# Fitting a minibinder to a bacterial KTSC domain

An arginine sits on a loop of the target, a bacterial KTSC domain-containing protein, offering both a positive charge and a long hydrocarbon stem. Nearby lie aromatic residues on strands and a stretch of helix.

Target sequence: MNMIPVSSSNIASIGYENGTLYVAFNRGGLYAYSGVPVSIYHGLMSASSHGSYLASHVKGIYPYRRIG

The starting minibinder has 93 residues: MSKSEKLKDLIDEAFNYFDFFEDSGDIEAFKNFKEIMIEAFKLLKKMKGLSKEEKKYLKKFLKIVKKKKKKYKKKLKELLNIFNFIKKIVESQ

Backbone model:
Amino acid sequence: MNMIPVSSSNIASIGYENGTLYVAFNRGGLYAYSGVPVSIYHGLMSASSHGSYLASHVKGIYPYRRIG
Amino acid sequence: MSKSEKLKDLIDEAFNYFDFFEDSGDIEAFKNFKEIMIEAFKLLKKMKGLSKEEKKYLKKFLKIVKKKKKKYKKKLKELLNIFNFIKKIVESQ
């Protein structure tokens, strides 16, 4: 799995594979969100605020688990 | 980045970790939530535009957050609702 570093006060890196969105946070924790459309991943990567986009378009919508 | 933008980011981050803790009991997520809320309070103390009453509630929140107790979960959720209200005020500026 390839994690891409991003410029964010909250998020360290983001990855995407087979409908699973991977988010590593600066303060720790790697979380896998299931069933995420690739369009959401592209929107997240191009967003002016990665944290705000995650809160609006991912959180509370897709199931997740902590994997690291 | 402006102080209000940084505060909005901190509040969003805090809600993420609180939800992670609430969903799974993740103690490290709860510790991160508390640290972020302390950071947000310090920033709020430097900002203008908050009422004396809003600052008073945030000082009370800080005292509660410094005490590490899972049984304060309901009170922390109430204080997050206050933060969310303040976040809306900040976004309207």

All structures and outcomes here are computed, with binding judged from predicted interfaces rather than measured. Each trial makes substitutions in the best binder so far, the incumbent, and these carry forward only if the variant replaces it.

## Trial 1

The binder receives arginine in place of Lys8, leucine in place of Asp19 and tyrosine in place of Phe20 in its first helix, and methionine in place of Glu35 in its second. The starting design has no reliable placement on the target, so their contacts are unknown. The short version for this set: likely worse binding. The variant also fails to settle, leaving no contacts to explain the result.

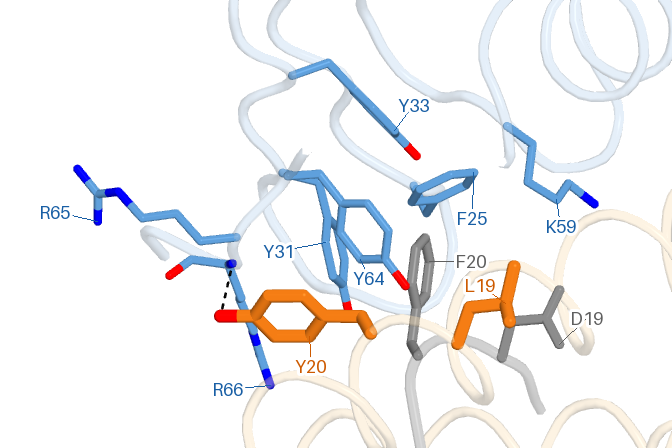
Tyrosine replaces Phe20 and leucine replaces Asp19 near target Phe25, Lys59 and Tyr64, with old side chains gray, new ones orange and target residues blue. Only one of the repeated predictions is pictured each time, with dashes for its possible hydrogen bonds; the description keeps to bonds found in a majority of the models.

## Trial 2

The first helix takes phenylalanine in place of Asn16, which has no assignable partners. The Phe16 form is predicted to grip the target more tightly and becomes the incumbent. The complex now has a definite arrangement, with the ring against the target's Phe25, Leu54, Ala55 and Lys59. This largely nonpolar patch between strand and helix probably gives the binder an anchor.

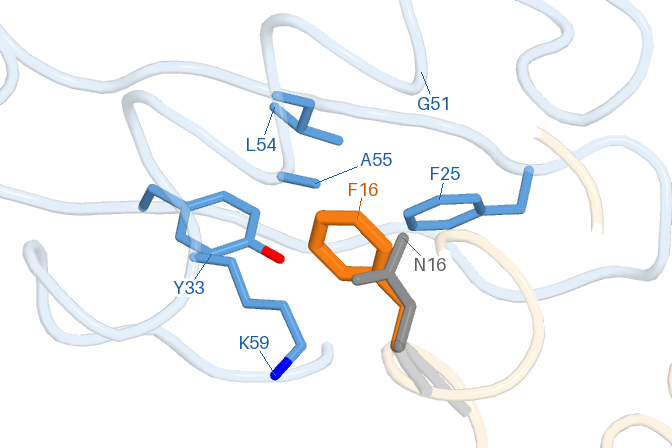
Phenylalanine replaces Asn16 beside target Phe25, Leu54, Ala55 and Lys59.

## Trial 3

This variant has tryptophan in place of both Asp26 and Ile36. Asp26, in a binder loop, forms a salt bridge with target Arg66, while Ile36, in the second helix, rests on target Arg27. Against the target, the double tryptophan form is predicted to perform far worse than the incumbent. It no longer docks convincingly. The lost charge pair, the added bulk or both could be responsible.

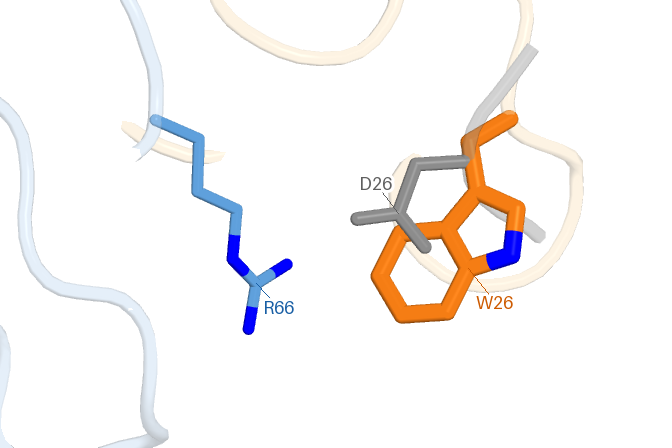
Tryptophan replaces Asp26 near target Arg66, with the variant laid onto the earlier design's pose.

## Trial 4

Late in the first helix comes leucine in place of Ser24, which has no lasting contact with the target. When it comes to Leu24, predicted binding gets better, and the substitution is kept. Leucine lies against the target's Tyr31, Tyr64 and Arg65, and binder Asp9 gains a backbone hydrogen bond to target Asn10. A longer, nonpolar side chain seems to cover aromatic surface that serine leaves unused.

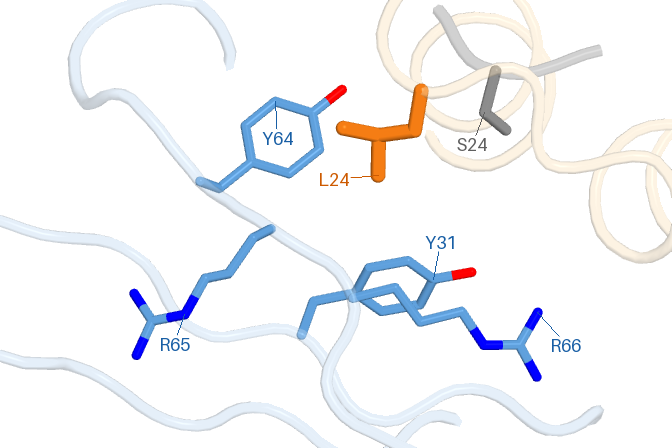
Leucine replaces Ser24 near target Tyr31, Tyr64 and Arg65.

## Trial 5

The substitutions are glutamine in place of Glu13 and Ile36, leucine in place of Phe16, and phenylalanine in place of Tyr17. Glu13 touches target Asn10 and pairs with Arg27, which Ile36 also touches. Phe16 occupies its nonpolar patch, while Tyr17 contacts target Phe25 and Arg27 and hydrogen bonds to the Gly28 backbone.

Predicted affinity, with the incumbent as reference, decreases. Gln13 loses the salt bridge, Leu16 misses Ala55, and Phe17 lacks the hydrogen bond. New hydrogen bonds from Gln36 to target Asn10 and Arg27 apparently do not compensate, though no single substitution can be blamed.

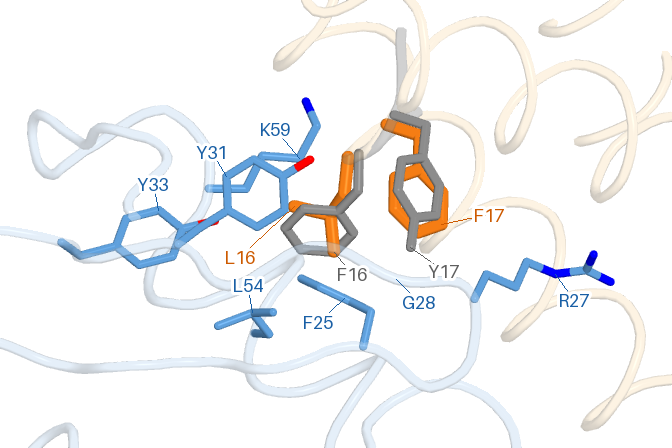
Leucine replaces Phe16 and phenylalanine replaces Tyr17 near target Phe25, Arg27 and Leu54.

## Trial 6

The binder takes tyrosine in place of Leu24, which contacts the target's Tyr31, Tyr64 and Arg65. With Tyr24 included, it is expected to track the incumbent closely, so leucine stays. The ring gives up Tyr31 but reaches Arg66 and hydrogen bonds to its backbone. Gains and losses, including shifts elsewhere, appear to cancel.

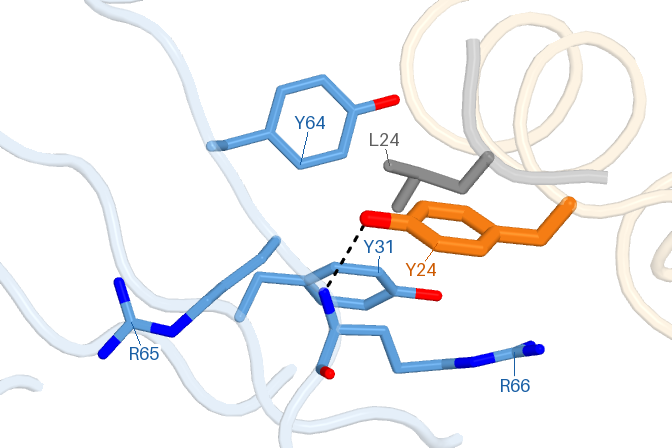
Tyrosine replaces Leu24 among target Tyr31, Tyr64, Arg65 and Arg66.

## Trial 7

Next is histidine in place of Tyr17, the binder's contact with target Phe25, Arg27 and the Gly28 backbone. The short version for His17: likely no change, and the incumbent stands. The smaller ring only grazes those residues. The contacts do not explain why this costs so little, but the tyrosine's hydrogen bond seems dispensable.

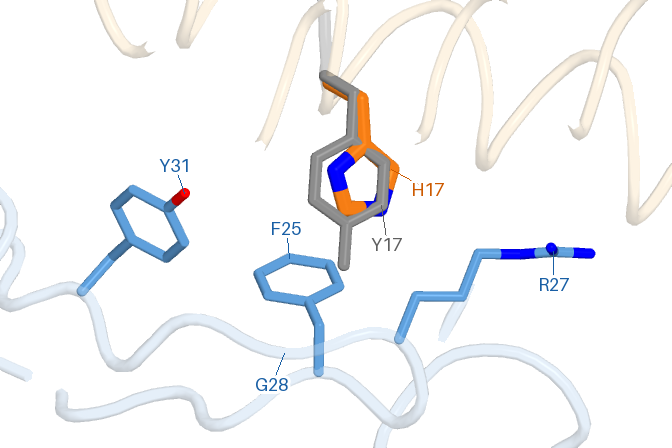
Histidine replaces Tyr17 near target Phe25, Arg27 and Gly28.

## Trial 8

Leucine in place of Phe16, at the nonpolar patch, accompanies arginine in place of Glu28, aspartate in place of Glu35 and lysine in place of Glu39, all in the second helix. Glu28 brushes target Arg66, Glu35 brushes target Arg27, and Glu39 forms a salt bridge with Arg27.

This form is predicted to grip the target far less tightly. Binder Arg28 and Lys39 bring positive charges close to Arg66 and Arg27 respectively, Leu16 again misses Ala55, and Asp35 remains marginal. Repulsion is a plausible cause, although the reduced packing may contribute.

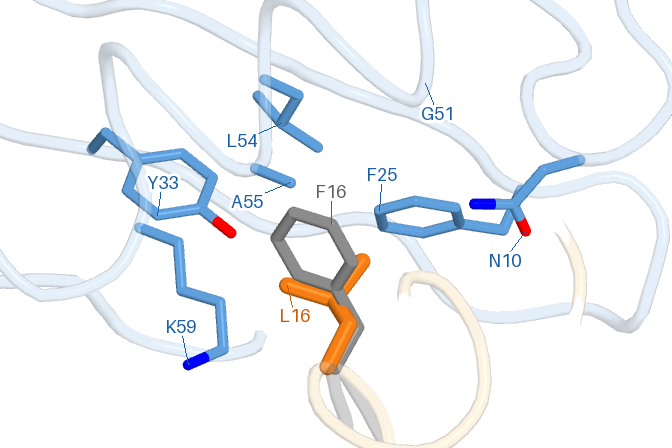
Leucine replaces Phe16 beside target Phe25, Leu54, Ala55 and Lys59.

## Trial 9

The sole substitution is leucine in place of Ile36, which leans on target Arg27. The Leu36 form is predicted to perform worse than the incumbent. Leucine still touches Arg27, but binder Glu13 loses its packing and salt bridge there, while binder Glu35 gains a bridge. The altered shape may disturb the arrangement around the arginine.

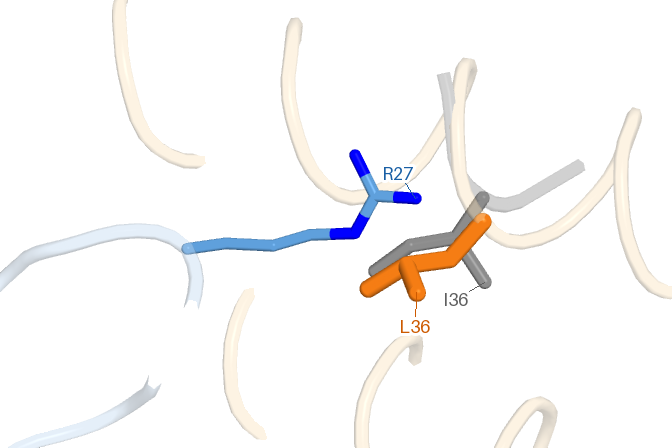
Leucine replaces Ile36 next to target Arg27.

## Trial 10

The binder carries asparagine in place of Asp9, which hydrogen bonds to target Ser9 and Asn10, and arginine in place of Glu39, a partner of target Arg27. With this pair, predicted binding gets much worse. Asn9 preserves the hydrogen bonds, whereas Arg39 puts like charges together. The reversal is the likelier cause, but neutralizing position 9 is not tested separately.

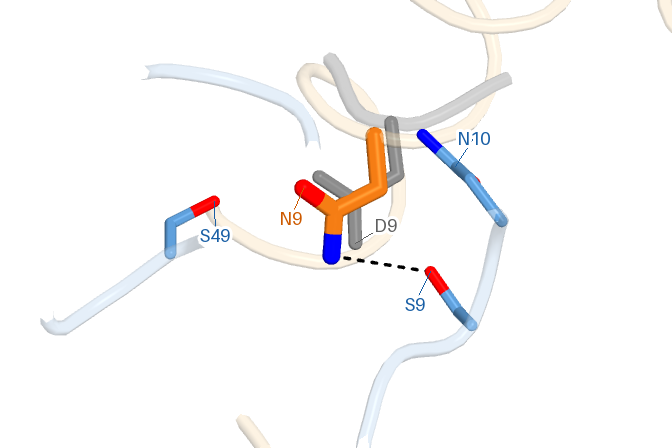
Asparagine replaces Asp9 near target Ser9 and Asn10.

## Trial 11

The first helix receives histidine in place of Lys6, which has no persistent partner, and tyrosine in place of Asp19, which has a salt bridge to target Lys59 and a backbone hydrogen bond to target Tyr64. Computed affinity decreases relative to the incumbent. His6 stays uninvolved, while Tyr19 packs against Lys59 and Tyr64 without either polar link. Packing seems a poor exchange for charge pairing here.

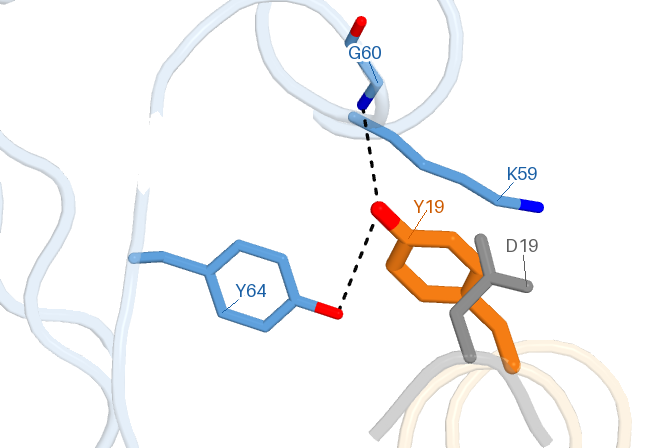
Tyrosine replaces Asp19 near target Lys59 and Tyr64.

## Trial 12

This variant has phenylalanine in place of Tyr17, which touches target Phe25, Arg27 and Gly28, and tyrosine in place of Phe41, a second-helix residue with no regular target contact. With both included, the binder is expected to outbind the incumbent, and both carry forward. Phe17 retains the packing on Phe25 and Arg27 but loses the Gly28 hydrogen bond, and Tyr41 gains no partner. The contacts leave the improvement unexplained.

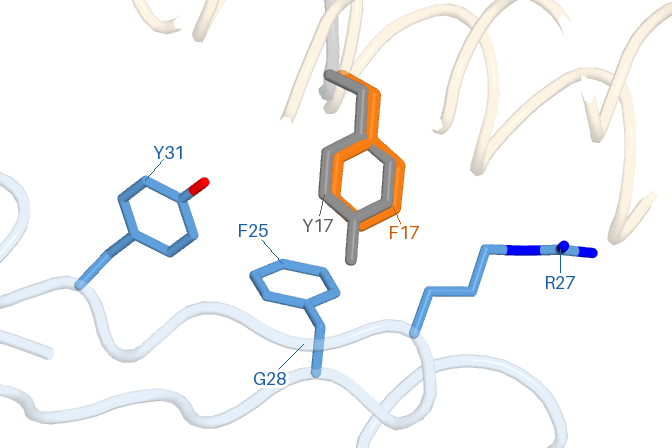
Phenylalanine replaces Tyr17 near target Phe25, Arg27 and Gly28.

## Trial 13

The first helix takes tyrosine in place of Leu10 and glutamine in place of Asp12. The old residues only skim target Arg27 and Ser52, respectively. The short version for this pair: likely better binding, making a new incumbent. Tyr10 remains peripheral, but Gln12 lies against the target's Gly51 and Ala55 and hydrogen bonds to the side chain and backbone of Ser52. Closer contact with the target helix probably helps, though the substitutions are not separated.

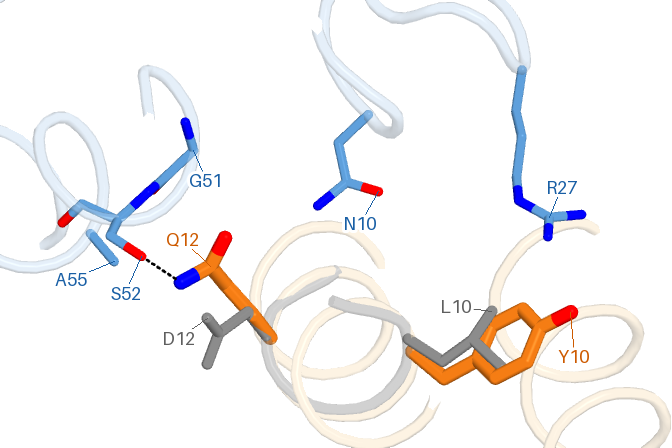
Glutamine replaces Asp12 and tyrosine replaces Leu10 near target Arg27, Gly51, Ser52 and Ala55.

## Trial 14

Here the binder has alanine in place of Ile36, which packs against target Arg27. The Ala36 form is predicted to hold the target far less tightly. Alanine scarcely reaches Arg27, and binder Glu39 loses its salt bridge there, although Glu35 gains one. In this setting, isoleucine may help position the arginine among its acidic partners.

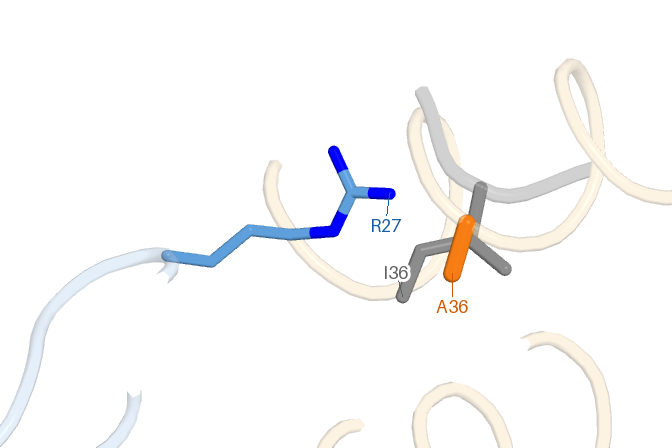
Alanine replaces Ile36 next to target Arg27.

## Trial 15

The substitutions are arginine in place of Glu13 and isoleucine in place of Asp26. Glu13 touches target Asn10 and pairs with Arg27; Asp26 pairs with target Arg66 and hydrogen bonds to Tyr31. Against the target, this form is predicted to perform far worse than the incumbent. No dependable arrangement emerges, plausibly because both arginines lose an acidic partner and Arg27 may meet a like charge.

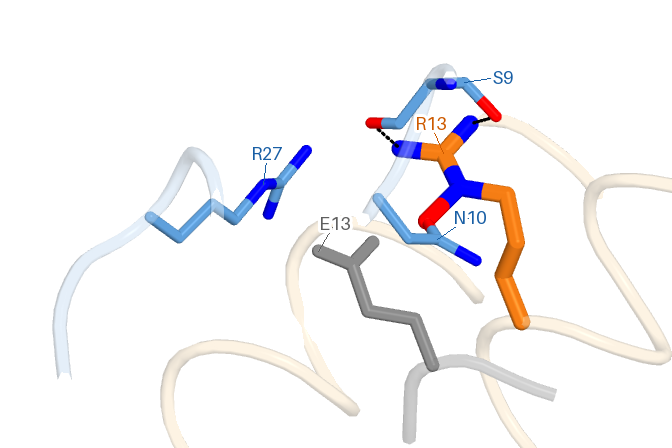
Arginine replaces Glu13 near target Ser9, Asn10 and Arg27.

## Trial 16

The second helix receives aspartate in place of Glu39, which forms a salt bridge with target Arg27. When it comes to Asp39, predicted binding stays about where it was, and the incumbent remains. The shorter side chain still makes the bridge, suggesting that charge matters more than length.

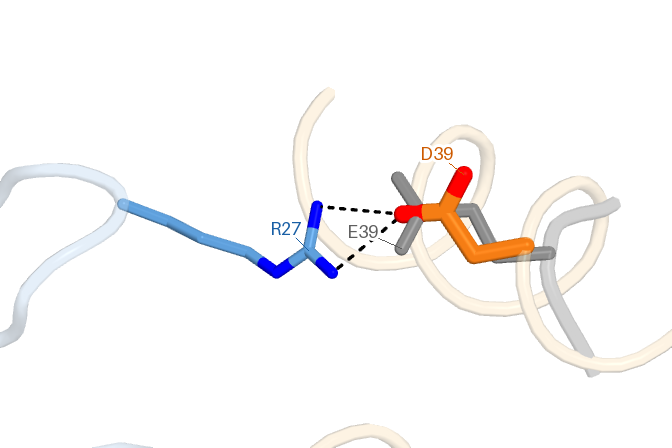
Aspartate replaces Glu39 beside target Arg27.

## Trial 17

The binder has methionine in place of Leu24, which rests on target Tyr31, Tyr64 and Arg65, and glutamine in place of Glu39, the partner of target Arg27. Predicted affinity falls sharply against the incumbent. Met24 keeps leucine's contacts and adds Arg66, while Gln39 offers Arg27 a hydrogen bond without a charge. The missing salt bridge is the stronger suspect, though methionine is not tested alone.

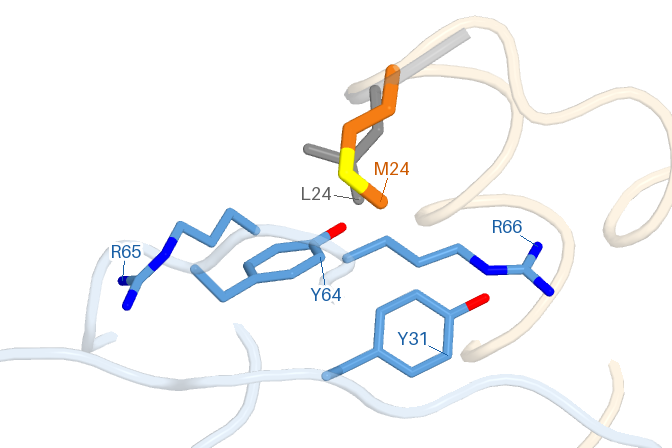
Methionine replaces Leu24 among target Tyr31, Tyr64, Arg65 and Arg66.

## Trial 18

This variant combines isoleucine in place of Gln12, aspartate in place of Glu13 and Glu39, and alanine in place of Ile36. Gln12 contacts the target helix around Ser52, the others all contact target Arg27, and Glu13 also touches target Asn10. With these included, the binder is expected to outbind the incumbent, and all are kept.

Ile12 packs against Gly51 and Ser52 without glutamine's hydrogen bonds. Both aspartates form salt bridges with Arg27, Asp13 hydrogen bonds to Asn10, and binder Asp9 nestles against target Ser9 and Asn10. Ala36 again hardly reaches Arg27, yet this time the bridge from position 39 survives. Perhaps the shorter acids hold the arginine without isoleucine's support, but credit belongs to the combination.

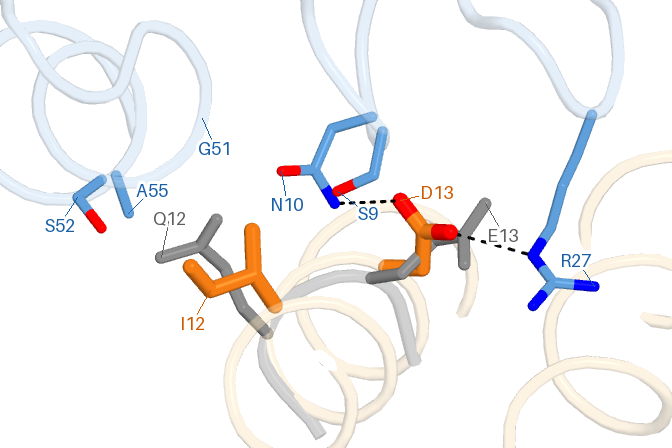
Isoleucine replaces Gln12 and aspartate replaces Glu13 near target Asn10, Arg27, Gly51 and Ser52.

## What the target wants

The design from trial 18 is the overall best, with a confidently modelled interface and far better predicted binding than the start.

Final sequence: MSKSEKLKDYIIDAFFFFDFFEDLGDIEAFKNFKEAMIDAYKLLKKMKGLSKEEKKYLKKFLKIVKKKKKKYKKKLKELLNIFNFIKKIVESQ

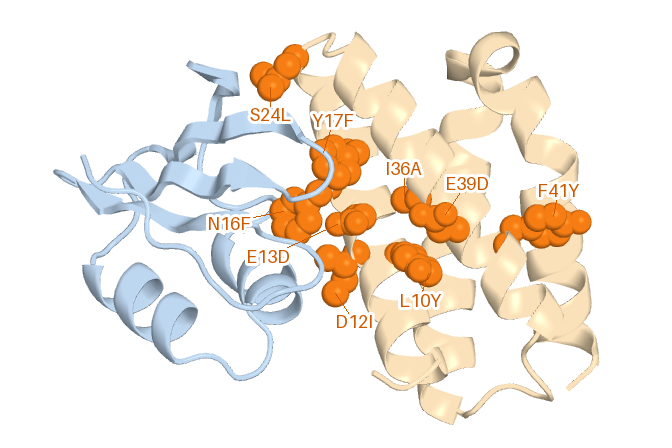
The final complex shows the target in pale blue and the binder in pale orange, with side chains that differ from the start as orange spheres.

The predictions favor a nonpolar face on the binder's first helix. Phe16 covers the target's Phe25, Leu54 and Ala55, with Phe17 and Phe20 also against Phe25. Position 24 suits a sizable side chain, leucine or tyrosine, near target Tyr64 and Arg65. Position 12 accommodates glutamine or isoleucine against the target helix.

Around this face, the predictions favor acids opposite the target's positive charges: binder positions 13 and 39 for Arg27, 19 for Lys59, and 26 for Arg66. Binder Asp9, Asp23 and Asn32 add hydrogen bonds to target Ser9, Tyr64 and the Arg27 backbone, respectively.

The models argue against neutralizing or reversing the acids that form salt bridges, or shrinking Phe16, although this evidence comes from combined substitutions. They also discourage changing position 36 in isolation: isoleucine outperforms leucine and alanine beside the glutamates, and alanine is favored only together with Ile12, Asp13 and Asp39.